# Mutating an antibody Fv against a putative GTP cyclohydrolase

Target, a putative GTP cyclohydrolase 1 type 2 from Eubacteriales (possibly one domain): MDLSNITQVKLEIYTPAEYIVVLRDSLTALGACKIGSYDHVISWQETKGCWRPLEDSNPFQGEKGSICTGEEVKLEVRCPVGLVSEAQKVIREIHPYEEPVINIIPLINDWFE

Starting Fv: VH: QVQLQESGPGLVKPSETLSLTCTVSGFPNRKIVLHWVRQAPGKGLEWLGVIFSRRFLGYNTPFTSRLTISVDTSKNQFSLKLSSVTAADTAVYYCARSQDSSLDHWGQGTLVTVSS VL: EIVLTQSPDFQSVTPKEKVTITCRASQSTSNKLHWYQQKPDQSPKLLIKHASTLESGIPSRFSGSGSGTDFTLTINSLEAEDAATYYCQQVFLTLLTFGQGTKLEIK

Folding the sequences together gives this model.
């Protein structure tokens, strides 16, 4: 895959649900969340997850050394490649977790006019 | 221990701006999620707005044109300003911190009376 | 927008009785519904978080249950100090919503 031909990515952000709107609005202000003549474009779905905080962590929730479970949403956002670095900074500033899960997935939509 | 304290004038004239502060103490709050809530005498709790991470804001829809929430990072103080007040804005005003959507720490509240 | 409707609005109760307060959400959301106690001239105090988790320092006579749109707060053996107004609360899409409140008074 030649990444030099990628103009857009999908961001997947795992977050507590109370952060959906502030993330939408902040990312839209950067120029993400835009599809054609529509902005503020996001989608999300409820997810369940587990994790084990290690001894050198400072967890938002959960006990060090124990596998914890919890519920979040997976927030999906379309983002221009050139904005991804700044988008990650904004997400990390807003997100409550020490190590938020942010997946960056290249999109090939523009290859198919 | 996180502690919250509201302060401001007890009396505000109609059409003027109500201005309050919330002082946060008792630990690092770089990512604090802080809410403003009010309660008119004899009435229920009414949510006004929220500030995330000291700069990202959300307002309850009826207040979007009148309400400003801000922060003075040098003093660890959060401010609420409500413009063009009427007697309907007479209430006890609270600041409260949220953790995972619940409001687990509340200030003591401050009564603001809007009267000529 | 989520509307939270509590029942009853008011109840006169006798010490040692079991008391149940309900909260109905206008649409199903997560289980992140919370309960607060507010005594006269005091700030609200968090009692129950996430429908059923008791907040630290809250007496075990308080409990919560429910899911979807229907939630309950139960006081198993009411004490005189429990005379207060009780509120449910949820967050949906950054909007924070309170129920209208349920006032308990001692007979």
């Amino acid at each position: 895959m030649d990444l030099s031909n990628i103009t857009q990515v999908k961001l997947e952000i795992y977050t507590p649900a109370e952060y959906i709107v502030v993330l939408r609005d902040s990312l839209t202000a950067l120029g993400a969340c835009k599809i054609g003549s529509y902005d503020h474009v996001i989608s999300w779905q409820e997810t369940k997850g587990c994790w084990r905080p290690l001894e050198d962590s400072n967890p938002f929730q959960g006990e060090k050394g124990s596998i914890c479970t919890g519920e979040e949403v997976k927030l999906e956002v379309r983002c221009p490649v050139g904005l991804v670095s700044e988008a990650q900074k904004v997400i990390r500033e807003i997100h409550p977790y020490e190590e938020p899960v942010i997946n960056i997935i290249p999109l090939i939509n523009d290859w198919f006019e | 221990q996180v502690q919250l304290q509201e302060s401001g004038p007890g009396l505000v004239k109609p059409s003027e701006t109500l201005s309050l502060t919330c002082t946060v103490s008792g630990f690092p709050n770089r990512k604090i999620v802080l809410h403003w809530v009010r309660q008119a005498p004899g009435k229920g709790l009414e949510w006004l707005g929220v500030i995330f991470s000291r700069r990202f804001l959300g307002y309850n829809t009826p207040f979007t044109s009148r309400l400003t929430i801000s922060v003075d990072t040098s003093k660890n103080q959060f401010s609420l300003k409500l413009s063009s007040v009427t007697a309907a804005d007479t209430a006890v005003y609270y600041c409260a911190r949220s953790q995972d959507s619940s409001l687990d720490h509340w200030g003591q509240g401050t009564l603001v009376t809007v009267s000529s | 927008e989520i509307v939270l409707t509590q029942s009853p609005d008011f109840q006169s109760v006798t010490p040692k009785e079991k008391v149940t307060i309900t909260c109905r959400a206008s649409q199903s959301t997560s289980n992140k519904l919370h309960w607060y106690q507010q005594k006269p001239d005091q700030s609200p105090k968090l009692l129950i978080k996430h429908a059923s988790t008791l907040e630290s320092g809250i007496p075990s006579r308080f409990s919560g249950s429910g899911s979807g749109t229907d939630f309950t707060l139960t006081i198993n053996s009411l004490e005189a100090e429990d005379a207060a107004t009780y509120y449910c609360q949820q967050v949906f899409l950054t909007l924070l919503t309170f129920g209208q409140g349920t006032k308990l008074e001692i007979k």

The site centred on two helical stretches of the target, E18 to S26 and V90 to I94, where acidic and hydrophobic side chains mingled. Strand residue W44 and loop residues F60, H95 and P96 also contributed. Binder residues are labelled heavy or light, and unlabelled residues are the target's. Numbering is sequential along each chain, without an antibody scheme.

All structures and binding effects were computed rather than measured, however plausible they seem. Each variant was made from the best design so far, the baseline, and replaced it only by ranking higher.

## V to S at heavy position 33

V to S at heavy position 33 was predicted to impair binding. In CDR-H1, heavy V33 had rested against Y19, whereas the variant could not be placed reliably. A small polar side chain was probably a poorer partner for that ring.

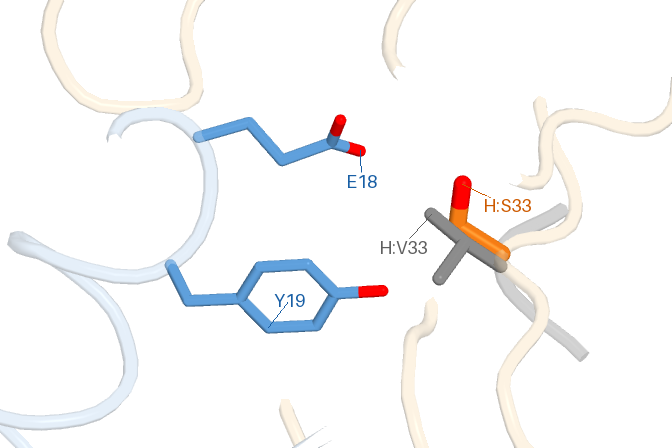
V to S at heavy position 33 on the baseline pose, with the old side chain gray, the new one orange, and target E18 and Y19 blue. Here and below, any dashes link polar atoms that lie close in one sampled model; the text follows the consensus of the predictions, so the two can differ.

## T to L at light position 94

Predicted affinity was lower with T to L at light position 94. This CDR-L3 threonine had touched V21 and hydrogen-bonded to the E18 backbone. Leucine lacks the hydroxyl for that bond, a possible explanation, although the variant's pose was uncertain.

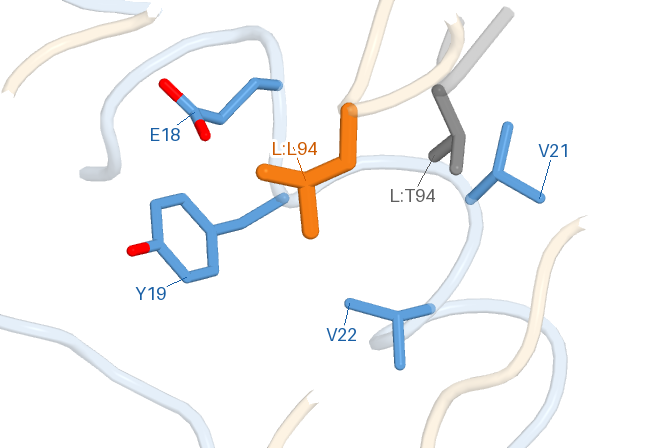
T to L at light position 94 on the baseline pose, with target E18, Y19, V21 and V22.

## V to P at heavy position 33

The variant with V to P at heavy position 33 ranked lower. No dependable pose showed whether proline, which is nonpolar but constrains the backbone, preserved valine's contact with Y19. The cause remained unclear.

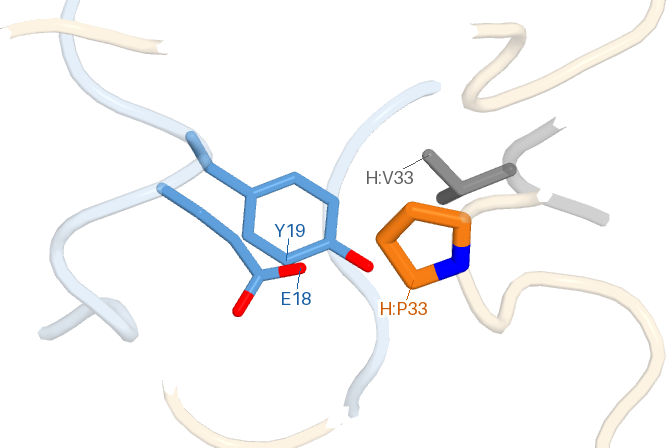
V to P at heavy position 33, with target E18 and Y19.

## Heavy F52 to R and S101 to Y; light S30 to Y and L93 to E

Combining F to R at heavy position 52, S to Y at heavy 101, S to Y at light 30 and L to E at light 93 decreased predicted affinity. Heavy F52 had packed against Y19 and V22, and light L93 against I20, V21 and W44. The heavy S101 backbone had bonded to E18, while light S30 grazed E46. Placing charges on two hydrophobic patches was a likely cost, but the complex was too uncertain to confirm this.

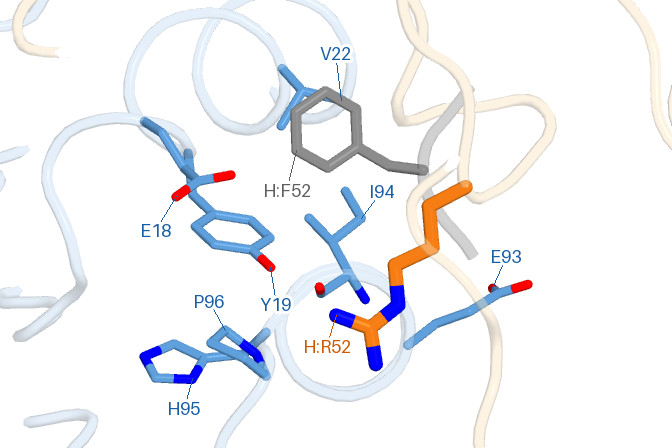
F to R at heavy position 52 on the baseline pose, with target residues including Y19 and V22.

## Heavy K31 to E and S101 to H; light N31 to H and L93 to S

A variant carrying K to E at heavy position 31, S to H at heavy 101, N to H at light 31 and L to S at light 93 underperformed in silico. It yielded no trustworthy pose. Heavy K31 had hydrogen-bonded to the R92 and H95 backbones, a donor role that glutamate cannot fill, and serine offered less hydrophobic surface than light L93. Either could have mattered, as could replacing heavy S101 beside E18 or light N31 near E71.

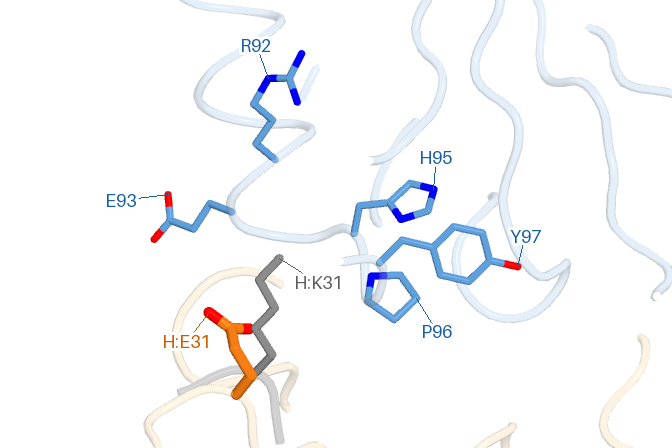
K to E at heavy position 31 on the baseline pose, with target R92, E93, H95, P96 and Y97.

## G to Y at heavy position 58

G to Y at heavy position 58 was predicted to improve binding greatly. The CDR-H2 glycine had made no stable contact, whereas tyrosine packed against V21 and V22 and hydrogen-bonded to D25. A ring tipped with a hydroxyl suits valines beside a carboxylate, and this apparently outweighed the contacts lost between heavy F56 and V90 and from heavy S98 and light V91 to E18. Heavy K31 also gained packing against H95. This variant became the baseline.

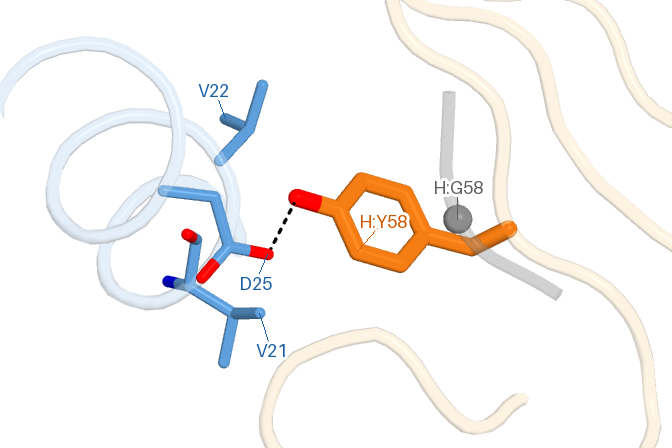
G to Y at heavy position 58, with target V21, V22 and D25.

## F to Y at heavy position 52

Predicted affinity was essentially unchanged by F to Y at heavy position 52. The CDR-H2 ring still lay against Y19 and V22, and its new hydroxyl bonded to the E18 backbone. The cost of stripping water from that hydroxyl may have offset the bond.

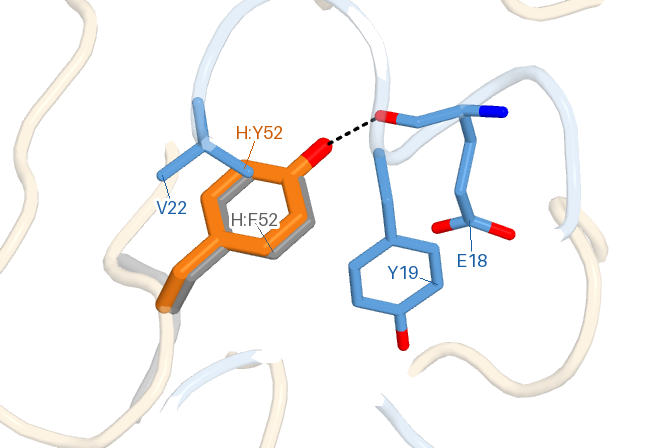
F to Y at heavy position 52, with target E18, Y19 and V22.

## Heavy R55 to K, F56 to Y, Y58 to Q and D100 to N

With R to K at position 55, F to Y at 56, Y to Q at 58 and D to N at 100, all heavy, the variant ranked about level with the baseline. Heavy K55 kept the salt bridge to E93, heavy Y56 added a hydrogen bond to it, and heavy N100 removed a negative charge near E18. Heavy Q58 still bonded to D25 but no longer covered V21 and V22, while heavy V33 lost Y19 and heavy Q99 lost F60. Gains and losses plausibly cancelled.

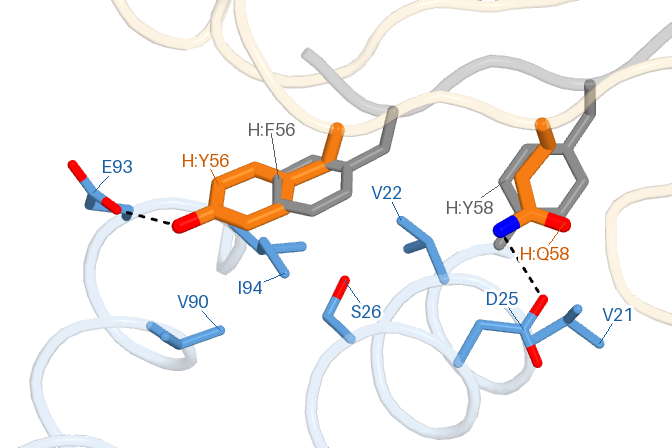
F to Y at heavy position 56 and Y to Q at heavy 58, with target residues including V22, D25 and E93.

## T to L at light position 94, with heavy Y58

On this baseline, T to L at light position 94 increased predicted affinity, and it was carried forward. Both side chains touched V21, but heavy F52 gained packing against E18 and heavy S98 recovered its hydrogen bond there. Unlike in the starting design, the threonine had no bond to the E18 backbone to lose, which may explain why the more hydrophobic leucine now helped.

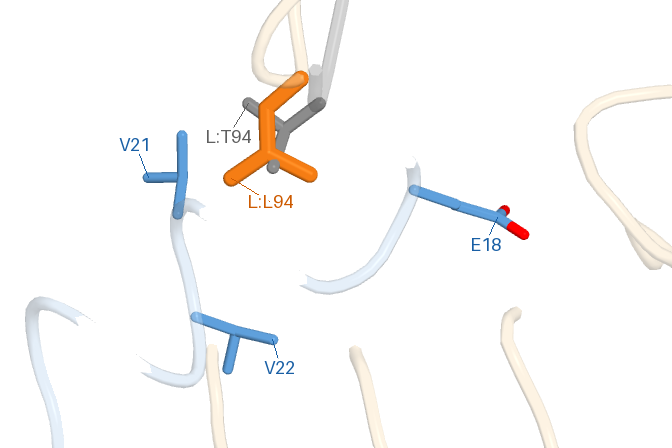
T to L at light position 94, with target E18, V21 and V22.

## Heavy S53 to N, F56 to W, D100 to N and S101 to Y

The heavy mutations S to N at position 53, F to W at 56, D to N at 100 and S to Y at 101 left predicted affinity about the same. New hydrogen bonds joined heavy N53 to the I94 backbone, heavy W56 to S26 and the heavy N100 backbone to E18. Heavy Y101 traded a bond to E18 for one to the A17 backbone and packed against both, while heavy R55 lost its packing against E93. The added bonds brought no evident net benefit.

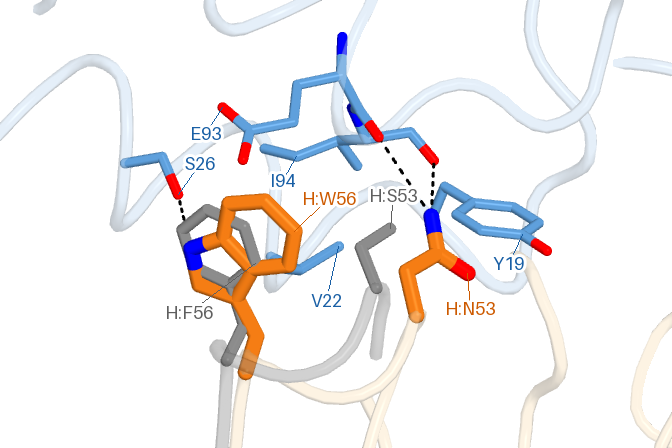
F to W at heavy position 56 and S to N at heavy 53, with target Y19, V22, S26, E93 and I94.

## F to Y at heavy position 52, with light L94

Repeating F to Y at heavy position 52 gave a variant that ranked lower. Tyrosine retained the packing against E18, Y19 and V22 and again bonded to the E18 backbone, so the contacts did not explain the decline.

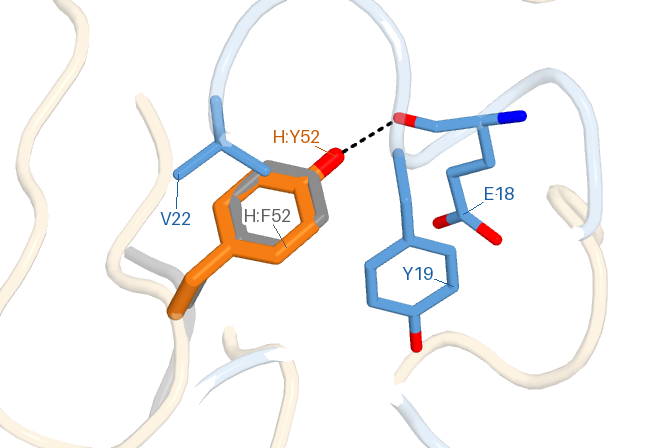
F to Y at heavy position 52, beside target E18, Y19 and V22.

## Heavy S53 to W, Y58 to M and Q99 to L; light T29 to V

Predicted affinity decreased sharply with S to W at heavy position 53, Y to M at heavy 58, Q to L at heavy 99 and T to V at light 29. The original heavy residues had hydrogen-bonded to the E93 backbone, D25 and the F60 backbone, respectively, while light T29 had no lasting contact. Replacing those polar groups with largely hydrophobic ones may have been responsible, though no reliable complex emerged.

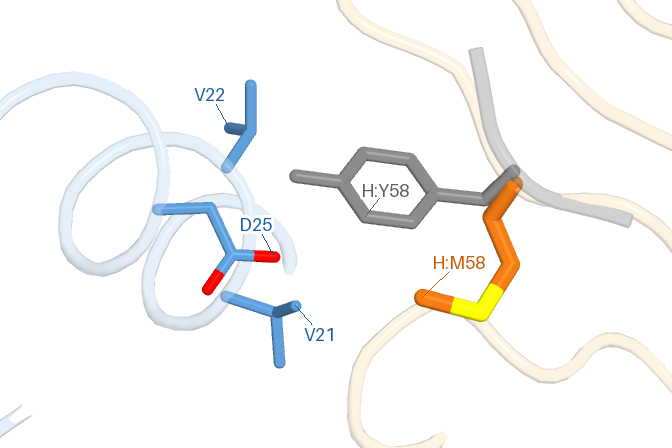
Y to M at heavy position 58, with target V21, V22 and D25.

## R to N at heavy position 55

R to N at heavy position 55 was predicted to impair binding. Arginine had formed a salt bridge with E93, whereas the shorter, neutral asparagine made no persistent contact. Heavy S53 also lost its bond to E93, and heavy F56 exchanged E93 and I94 for D25. Although the heavy D100 backbone gained a bond to E18, the result suggested that a long, positive side chain anchored CDR-H2.

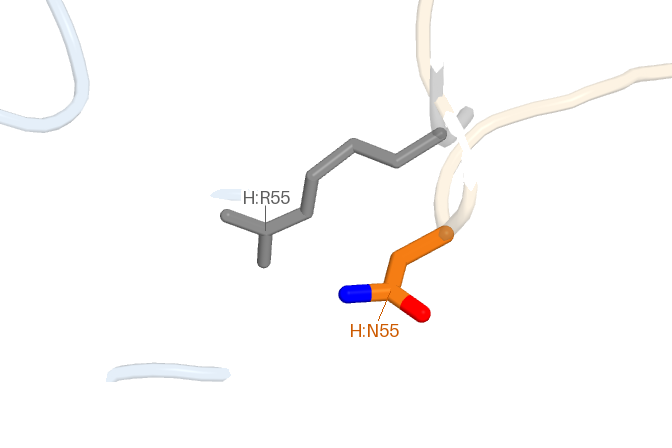
R to N at heavy position 55, with the old binder laid onto the new pose and no target residue near enough to draw.

## V to M at light position 91

V to M at light position 91 performed on par with the baseline in silico. The longer CDR-L3 side chain reached E18, which valine no longer touched steadily, and the heavy D100 backbone bonded there too. Heavy Q99 lost its bond to the F60 backbone, perhaps balancing these gains.

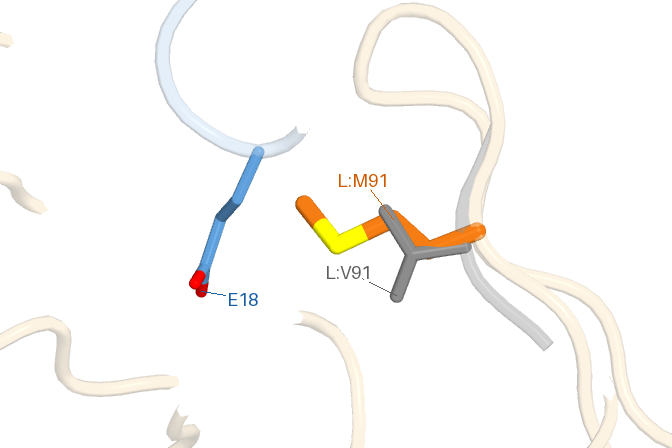
V to M at light position 91, with target E18.

## Heavy R55 to K, Q99 to I and D100 to E; light L93 to R

Predicted affinity was far lower after R to K at heavy position 55, Q to I at heavy 99, D to E at heavy 100 and L to R at light 93. Heavy K55 preserved the salt bridge, heavy I99 touched F60 without the former hydrogen bond, and heavy E100 bonded to E18 and Q61. Light R93 lost all of leucine's packing against I20, V21 and W44. A charge at this hydrophobic patch was the likeliest cause, although it was not tested alone.

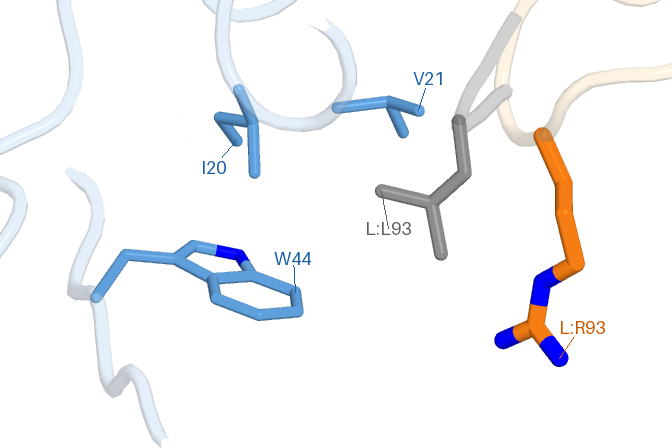
L to R at light position 93, with target I20, V21 and W44.

## Heavy H35 to Y, S53 to D, Y58 to R and D100 to G

A variant with H to Y at position 35, S to D at 53, Y to R at 58 and D to G at 100, all heavy, underperformed severely in silico. Its placement was uncertain. Heavy H35 and D100 had only brushed the target, so the more plausible causes were a negative charge near E93 and removal of the ring covering V21, V22 and D25.

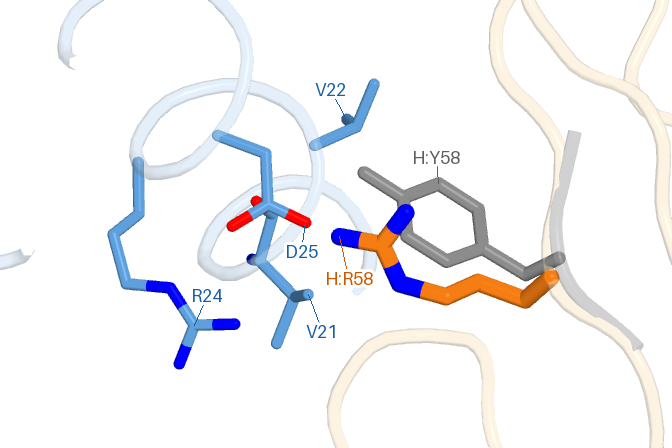
Y to R at heavy position 58 on the baseline pose, with target V21, V22, R24 and D25.

## Heavy V33 to P, R55 to K and F56 to Y; light V91 to M

Together, V to P at heavy position 33, R to K at heavy 55, F to Y at heavy 56 and V to M at light 91 outperformed the baseline in silico and were retained. Heavy P33 packed against E18 as well as Y19, and light M91 reached E18. Heavy K55 held the salt bridge to E93, while heavy Y56 added a hydrogen bond there but left S26. New bonds linked heavy N29 to P96, heavy K31 to Y19 and heavy D100 to E18, and heavy Q99 lost its bond to F60.

No single mutation could be credited. Alone, the proline had ranked lower in the starting design and the methionine had been neutral, so their effects probably depended on their surroundings.

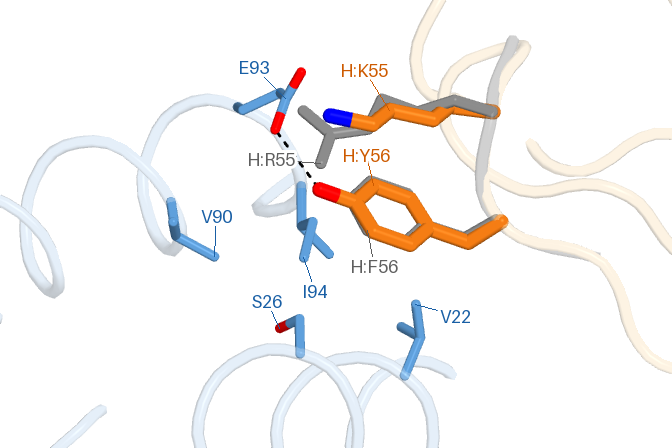
F to Y at heavy position 56 and R to K at heavy 55, with target V22, S26, V90, E93 and I94.

## The resulting design and what the predictions favored

That variant was the best overall: VH: QVQLQESGPGLVKPSETLSLTCTVSGFPNRKIPLHWVRQAPGKGLEWLGVIFSRKYLYYNTPFTSRLTISVDTSKNQFSLKLSSVTAADTAVYYCARSQDSSLDHWGQGTLVTVSS VL: EIVLTQSPDFQSVTPKEKVTITCRASQSTSNKLHWYQQKPDQSPKLLIKHASTLESGIPSRFSGSGSGTDFTLTINSLEAEDAATYYCQQMFLLLLTFGQGTKLEIK

It differed from the start by heavy P33, K55, Y56 and Y58 and light M91 and L94, and its predicted affinity was far higher.

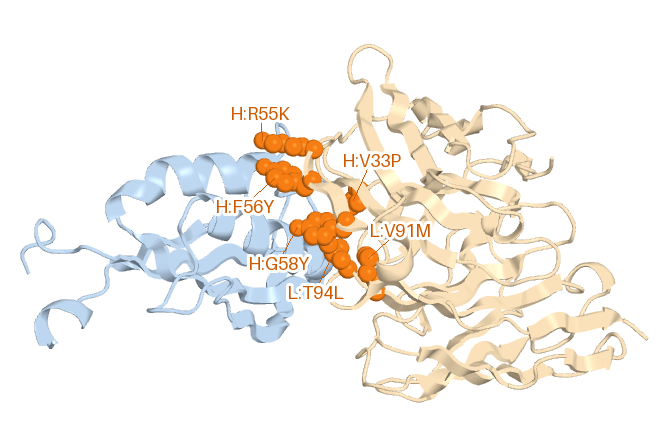
The final complex, with the target pale blue, the binder pale orange and side chains that differ from the start as orange spheres.

The predictions favored hydrophobic cover over Y19 to V22, bordered by polar partners for the target's acids. The clearest preference was tyrosine at heavy position 58, spanning V21, V22 and D25. They also favored phenylalanine at heavy 52, leucine at light 93 and, once heavy Y58 was present, leucine at light 94. Around E93, the preferred arrangement was arginine or lysine at heavy 55 and an aromatic residue at heavy 56, with heavy K31 and S53 bonding to the target backbone. A compact nonpolar residue at heavy 33 met Y19, while CDR-H3 supplied hydrogen bonds to E18.

The predictions disfavored serine at heavy 33 and asparagine at heavy 55. Evidence from combined mutations also argued against a charge at heavy 52, an acid at heavy 31 or 53, and polar or charged residues at light 93. An extra hydrogen bond did not reliably raise predicted affinity, and a mutation that ranked lower on one baseline could rank higher on another.